# Shaping a Nanobody Interface on the Protease Prp

The nanobody covered a surface of the ribosomal processing cysteine protease Prp, from Oscillospiraceae, made up of a helix bearing polar and acidic side chains, a proline-containing loop and a strand with exposed backbone. All structures and binding outcomes described here were computed, and none was measured in an experiment.

Target sequence: MITAEFFLQGERFSGVSVRGHAGYAAYGHDVVCASVTSAVELVANGITEILKIPASVGAFENEVRIDLPDDLPVEAEQFLKALRLHLELLKQDYPENLRLTDTEV

Starting nanobody: EVQLVESGGGLVQPGRSLTLSCAASGFTFSDVWMGWYRQAPGKQRELVAAIIDDRMAYADSVKGRFTISRDNAKNSIYLQMNSLRPEDTALYYCARRDVRLGWIRQVWGQGTQVTVSS

In silico complex, binder last:
């Protein structure tokens, strides 16, 4: 079970936390884990390497986390929106493997 | 090979200042994401400050006291820490996001200890 928790300030996305039972060492053995990991990496690279926005991006134990700067740049938020949609569609194919939640912060 | 070497830590009294330095080598230092993290005993590692290009972000606990800066000619980032408090005591790490290695594998230095105590 992979849990993706999206953080919101009002209607604006401010971050995401992805936690899973399978670590990144099991990347090649779990289609859902591989799909989620690839999508999160694409989003993180888009924000920091393409947009040059100093978001916090890190992996800790069984958690990957992206947090936007306090001013919530619109371009970076669009990547989080895209990730939210992508994972929602993935969940439709794997409802027992992926949980999505949205949390006001 | 990518290497990050932190320096500038030490024992200081509350209210004093320190400047941490991180020298980077083994990659093209051209406005990539770099950051400072810290880990206090018994706590999780936390982001203190990040910089990419001329854009900076700070943790709420250090805003107004700490300043991150970058010198591309020296392949270095710095953390100016003013008005230090005992709760700033931690092992401070420099970090670079390494996109060439697939998933986010931050490259870390060995860390430099900052102790704020009377």
């Amino acid at each position: 079970m992979i849990t993706a928790e999206f953080f919101l300030q009002g209607e604006r996305f401010s971050g995401v936390s992805v936690r899973g039972h399978a670590g990144y060492a099991a990347y090649g053995h779990d289609v859902v884990c591989a799909s989620v990991t690839s999508a999160v990496e694409l989003v993180a690279n888009g924000i920091t390497e393409i947009l040059k926005i100093p978001a916090s991006v890190g992996a800790f134990e069984n958690e990957v986390r992206i947090d936007l700067p306090d001013d919530l740049p619109v371009e970076a938020e669009q990547f989080l929106k895209a990730l939210r949609l992508h994972l929602e569609l993935l969940k439709q194919d794997y409802p027992e493997n992926l949980r999505l939640t949205d949390t006001e912060v | 090979e990518v290497q990050l070497v932190e320096s500038g830590g030490g024992l200081v009294q509350p209210g004093r200042s320190l400047t941490l330095s991180c020298a980077a080598s083994g990659f093209t230092f051209s406005d990539v994401w770099m950051g400072w993290y810290r880990q206090a005993p018994g706590k999780q590692r936390e982001l203190v400050a990040a910089i990419i290009d001329d854009r900076m972000a700070y943790a709420d606990s250090v805003k107004g006291r700490f300043t991150i800066s970058r010198d591309n000619a020296k392949n270095s980032i710095y953390l100016q820490m003013n008005s230090l408090r005992p709760e700033d005591t931690a092992l401070y790490y420099c970090a670079r996001r390494d996109v060439r290695l697939g998933w986010i594998r931050q490259v870390w230095g060995q860390g430099t200890q900052v102790t704020v105590s009377s």

Numbering is sequential along each chain and follows no antibody scheme. Among the nanobody's binding loops, CDR3 lay against the target's helix (Thr37 to Glu49) and strand, CDR2 covered the target's loop around Pro54, and Trp33 of CDR1 reached the target's Thr48 and Ala55. Each candidate carried one nanobody replacement and was compared with the baseline, the best design up to that point.

## 1. Arg97→Pro

Arg97 in CDR3 hydrogen-bonded to the target's Asn45 and Thr48 and rested against its Ala44 and Val57. The proline variant was predicted to lose affinity and could not be placed reliably. Proline cannot donate those bonds and may also have distorted the loop.

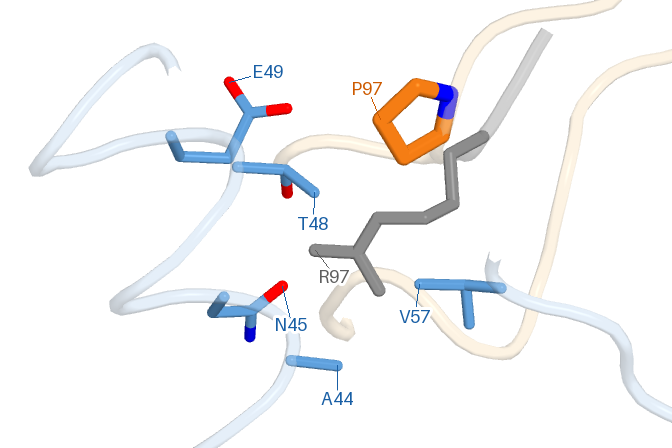
Arg97→Pro, with the old side chain gray, the new one orange and target residues, including Asn45 and Thr48, blue. Each close-up shows one of several predicted models, with close polar atoms joined by dashes; the text counts only contacts that most of the models share.

## 2. Ile51→Leu

Ile51 in CDR2 only grazed the target's Pro54. The replacement was predicted to be affinity-neutral, and the baseline stood. Leucine made the same marginal contact, as might be expected of a similarly hydrophobic isomer.

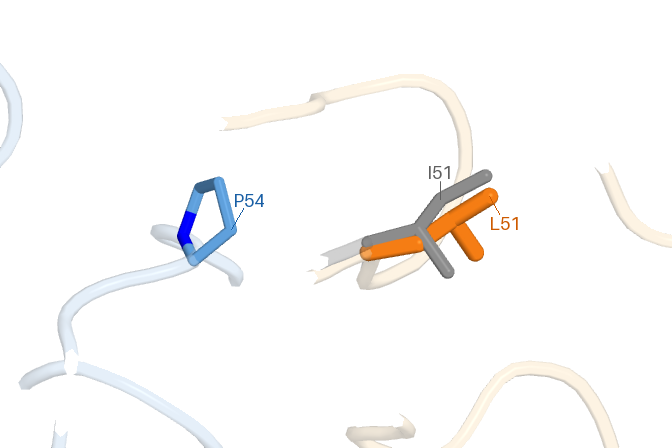
Ile51→Leu beside target Pro54.

## 3. Trp103→Tyr

Trp103 in CDR3 lay against the target's Thr37 and Glu41. Computed binding was equivalent to the baseline's, and tryptophan stayed. Tyrosine covered the same residues, suggesting that either aromatic ring could serve.

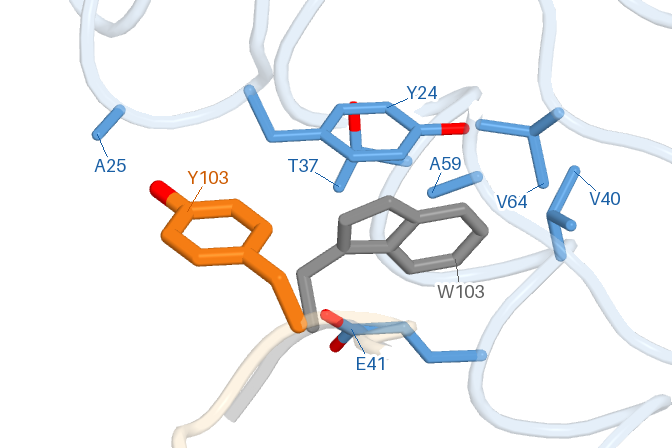
Trp103→Tyr among target residues including Thr37 and Glu41.

## 4. Ala50→Val

Ala50 in CDR2 sat against the target's Pro54. When valine was modeled, the complex was stabilized, and this candidate became the baseline. Valine also met Pro54, and its extra methyl groups probably fitted the nonpolar ring more snugly.

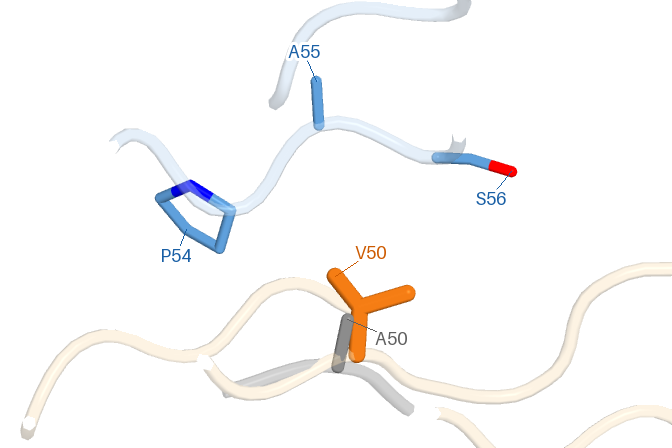
Ala50→Val beside target Pro54, Ala55 and Ser56.

## 5. Arg97→Gly

In this baseline, Arg97 supplemented its earlier contacts with a salt bridge to the target's Glu49. Predicted binding with glycine worsened sharply. No dependable arrangement emerged, presumably because the position had lost both its charge and its reach to the helix.

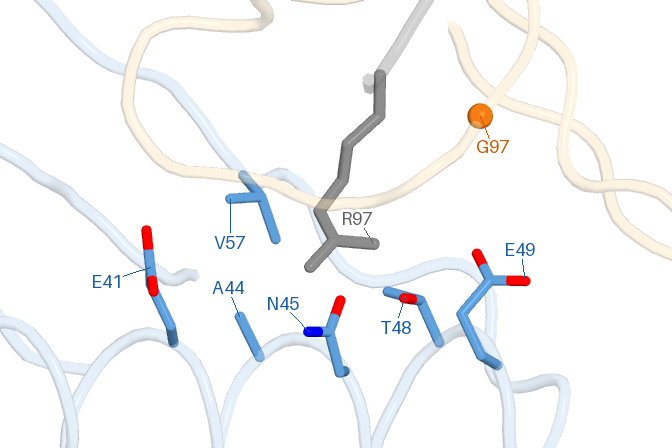
Arg97→Gly facing target Asn45, Thr48 and Glu49.

## 6. Arg55→Ile

Arg55 in CDR2 lay along the target's Lys52 and Pro54. With isoleucine, the prediction was that binding deteriorated greatly, leaving the nanobody's position uncertain. A short, branched side chain may be unable to follow this loop or offer a hydrogen bond to its backbone, as arginine can.

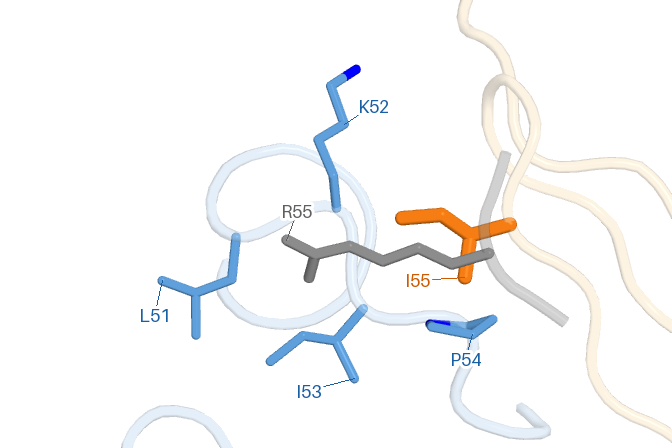
Arg55→Ile beside the target loop from Leu51 to Pro54.

## 7. Arg105→Gly

Arg105 in CDR3 had no persistent contact with the target. The glycine variant gained predicted affinity and became the baseline, retaining Val50. Glycine made no lasting contact either, so contacts did not explain the gain; the loop may have settled more easily.

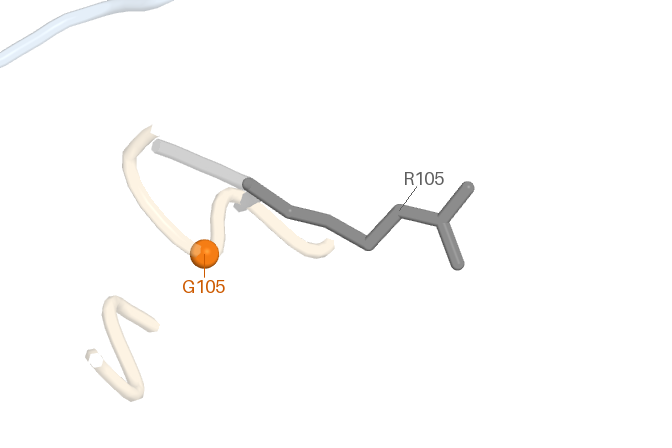
Arg105→Gly, with no target residue near enough to show.

## 8. Arg97→Ile

Arg97 now hydrogen-bonded to the target's Asn45 and Thr48 and touched its Val57. Isoleucine was predicted to be strongly affinity-reducing. It yielded no trustworthy complex, suggesting that hydrophobic bulk could not replace polar bonds to the helix.

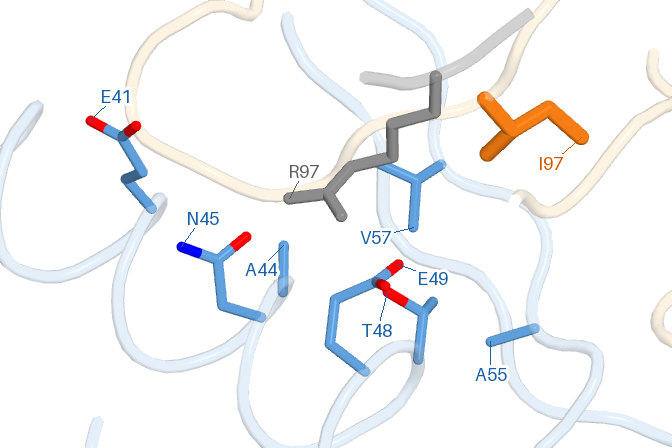
Arg97→Ile, with the variant superposed on the earlier design's pose, near target Asn45, Thr48 and Val57.

## 9. Ile52→Thr

The nanobody's Ile52, in CDR2, nestled among the target's Thr48, Lys52 and Pro54. Against the baseline, computed binding was worse. Threonine kept the loop contacts and hydrogen-bonded to the backbone of target Lys52, but no longer reached Thr48.

Elsewhere, the backbone of nanobody Asp31 gained a bond to target Lys52, while nanobody Ala57, Gln106 and Trp108 lost contacts with target Pro69, Ala59 and Phe60, respectively. The new hydrogen bonds apparently could not compensate for a looser fit across the interface.

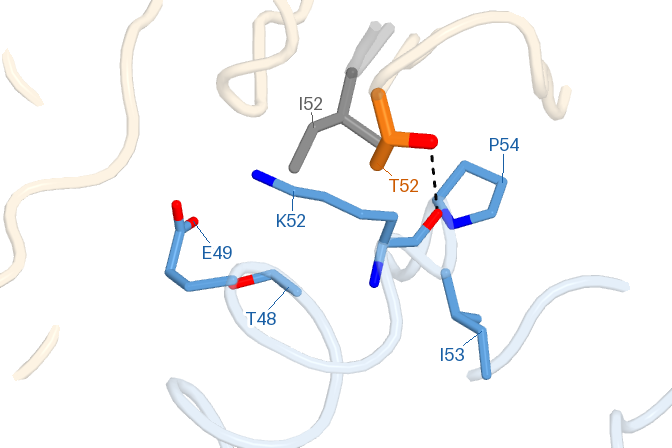
Ile52→Thr among target Thr48, Lys52 and Pro54.

## 10. Gly102→Asn

Gly102 in CDR3 only brushed the target's Glu41. When asparagine was modeled, the complex was destabilized. It lightly touched target Thr37 and Glu41, while nanobody Ile52 gained contact with target Ile53, and nanobody Trp103 with target Tyr24. These additions did not explain the loss.

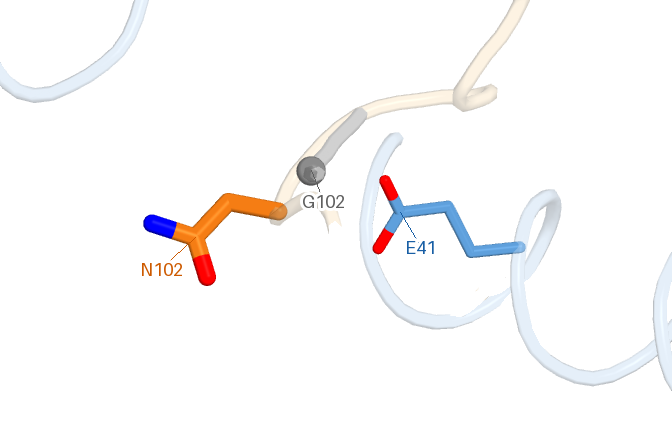
Gly102→Asn near target Glu41.

## 11. Gly102→His

Histidine replaced the same glycine at the edge of target Glu41. Predicted binding worsened. The contact remained slight, and nanobody Ile52 again reached target Ile53. However, nanobody Arg55 lost its packing against target Lys52, and nanobody Gln106 its bond to the backbone of target Ala59, suggesting a small shift in how the nanobody sat.

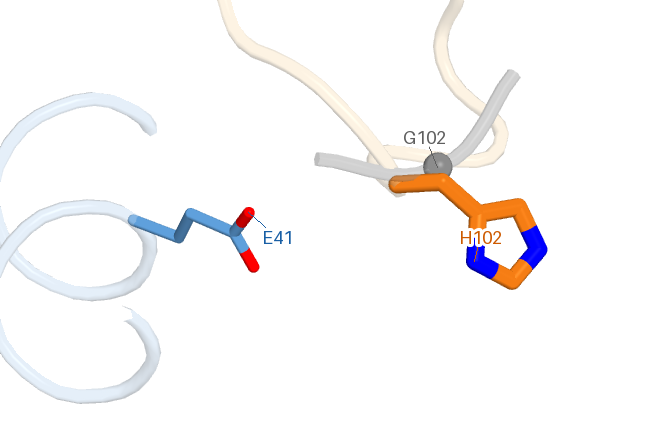
Gly102→His near target Glu41.

## 12. Gly102→Ile

Isoleucine next took the place of Gly102 beside target Glu41. The computed result was that binding deteriorated. Isoleucine scarcely met Glu41, and nanobody Trp103 gained contact with target Tyr27. Since amide, aromatic and aliphatic side chains all fared worse, the loop probably depended on glycine's backbone freedom.

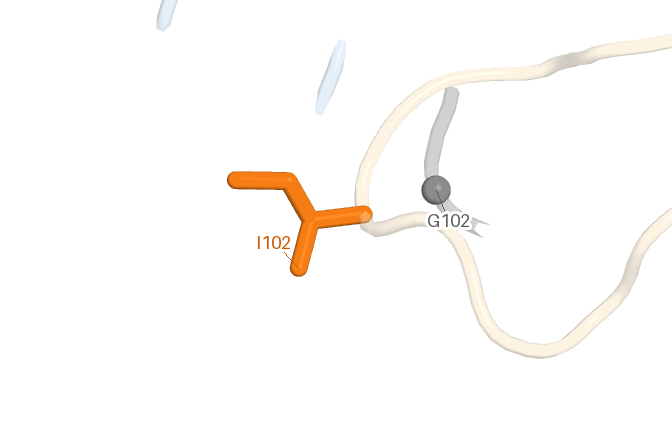
Gly102→Ile, with the old binder superposed on the new pose and no target residue near enough to show.

## 13. Arg97→Gly

Glycine again replaced Arg97, the partner of target Asn45, Thr48 and Val57, this time alongside nanobody Gly105. The variant lost much of its predicted affinity and had no well-defined placement. The change at position 105 had evidently not made arginine dispensable.

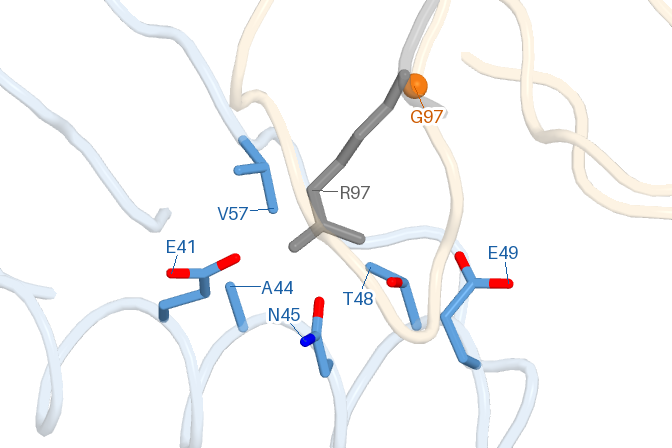
Arg97→Gly, with the variant superposed on the earlier design's pose, near target Asn45, Thr48 and Val57.

## 14. Arg97→Tyr

Tyrosine was placed where Arg97 bonded to the target's Asn45 and Thr48. The prediction classed it as strongly affinity-reducing, with no reliable binding geometry. Tyrosine can donate a hydrogen bond, but its rigid, neutral ring probably could not imitate a flexible cation.

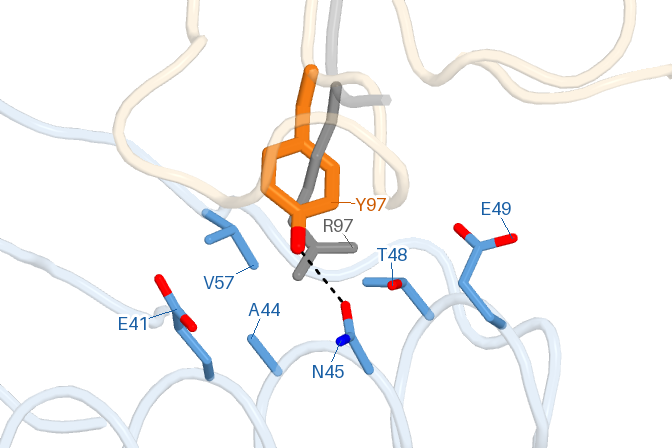
Arg97→Tyr facing target Asn45, Thr48 and Glu49.

## 15. Tyr58→Gly

Tyr58 in CDR2 made glancing contact with the target's Asp70. Computed binding roughly matched the baseline, which was retained. Glycine remained marginal to Asp70, and nanobody Ile104 gained contact with target Val57. The ring appeared to contribute little to the interface.

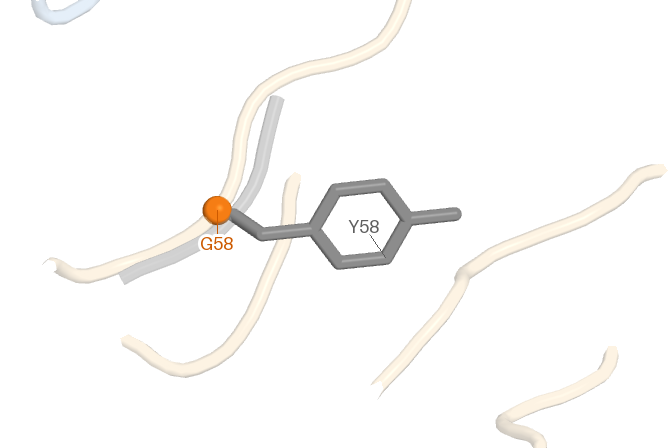
Tyr58→Gly, with no target residue near enough to show.

## 16. Met56→Phe

Met56 in CDR2 skimmed the target's Pro54. When phenylalanine was modeled, the stability of the complex was essentially unaffected, and methionine stayed. The ring hardly engaged Pro54, and nanobody Ala57 lost contact with target Pro69. The added bulk seemingly found nothing to fill.

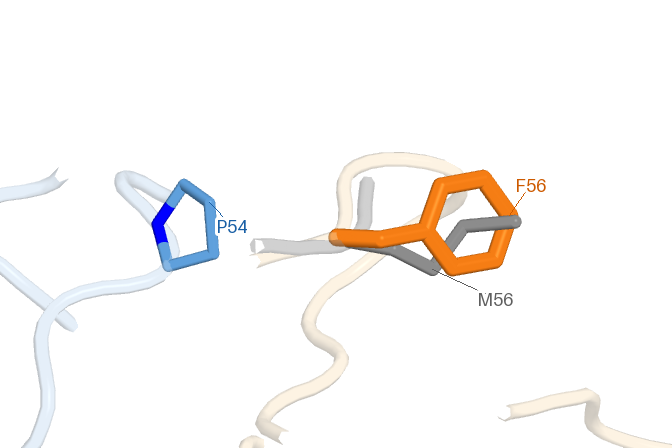
Met56→Phe near target Pro54.

## 17. Val99→Pro

Val99 in CDR3 rested against the target's Glu49. Predicted binding with proline improved greatly, and this candidate became the baseline.

Proline itself made no sustained target contact, but its neighbors did. Nanobody Arg97 exchanged packing against target Val57 for Glu49, nanobody Trp103 reached target Thr48, and nanobody Ile104 met target Thr37. Because proline restricts backbone rotation, it plausibly held CDR3 in a shape that presented these side chains to the helix.

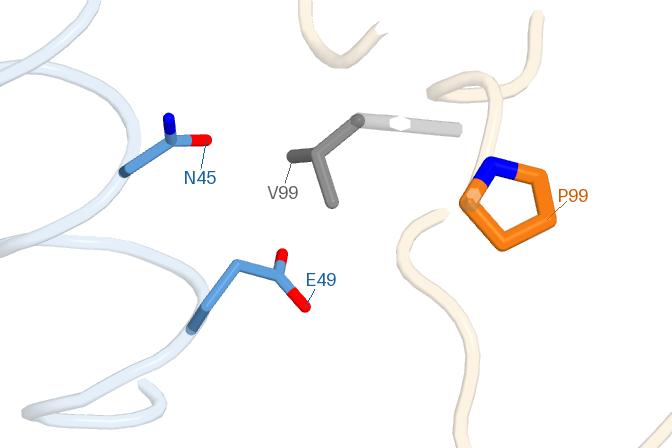
Val99→Pro near target Asn45 and Glu49.

## 18. Arg97→Tyr

In the loop containing Pro99, Arg97 hydrogen-bonded to target Asn45 and lay against target Glu49 in a salt bridge. With tyrosine, predicted binding deteriorated severely. No convincing complex formed, suggesting that the altered loop still relied on arginine's charge and reach.

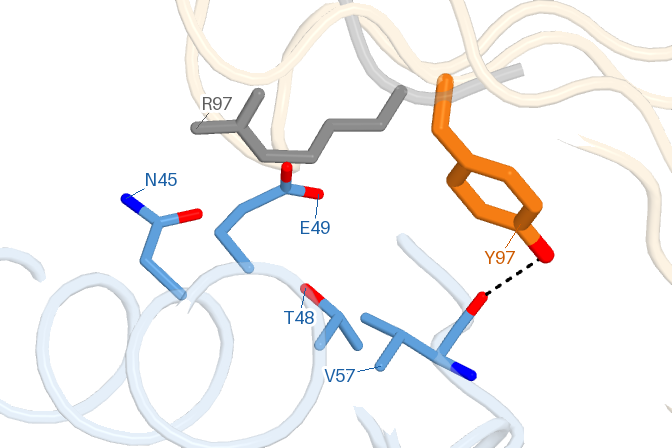
Arg97→Tyr near target Asn45, Thr48, Glu49 and Val57.

## 19. Met56→Thr

Met56 still lay at the fringe of target Pro54. The threonine variant kept its predicted affinity and was not carried forward. Threonine touched Pro54 just as lightly, while nanobody Val50 lost contact with target Ala55. Position 56 thus seemed to tolerate both larger and smaller side chains.

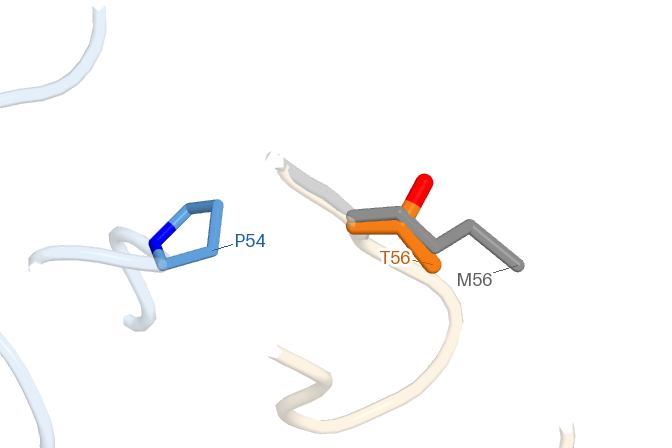
Met56→Thr near target Pro54.

## What the target wants from a binder

The best design combined Ala50→Val, Arg105→Gly and Val99→Pro, and its predicted binding was far better than that of the starting nanobody.

Final nanobody: EVQLVESGGGLVQPGRSLTLSCAASGFTFSDVWMGWYRQAPGKQRELVAVIIDDRMAYADSVKGRFTISRDNAKNSIYLQMNSLRPEDTALYYCARRDPRLGWIGQVWGQGTQVTVSS

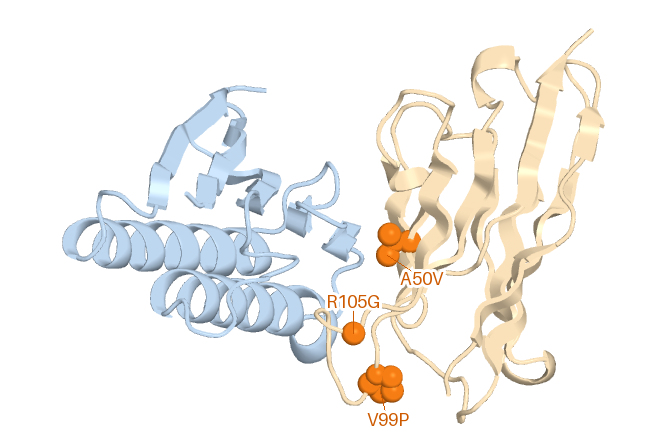
The final complex, with the target pale blue, the nanobody pale orange and the side chains that differ from the start as orange spheres.

Along the target's helix, the predictions favored arginine at nanobody position 97, pairing with target Asn45 and Glu49, and an aromatic residue at 103, although tyrosine was tested there only before Pro99 was introduced. They also favored Pro99, Gly102 and Gly105 in CDR3, probably for their effects on loop shape.

Around target Pro54, they favored branched hydrophobic side chains at nanobody positions 50 and 52, with arginine at 55. The target's strand accepted hydrogen bonds from nanobody Tyr37 and Gln106, while nanobody Trp33 covered target Thr48 and nanobody Lys63 paired with target Asp70, but these positions were never varied.

The predictions argued against replacing the nanobody's Arg97 or Arg55, making its position 52 smaller and polar, or adding a side chain at 102. The replacements tried at its peripheral positions 51, 56 and 58 made little difference.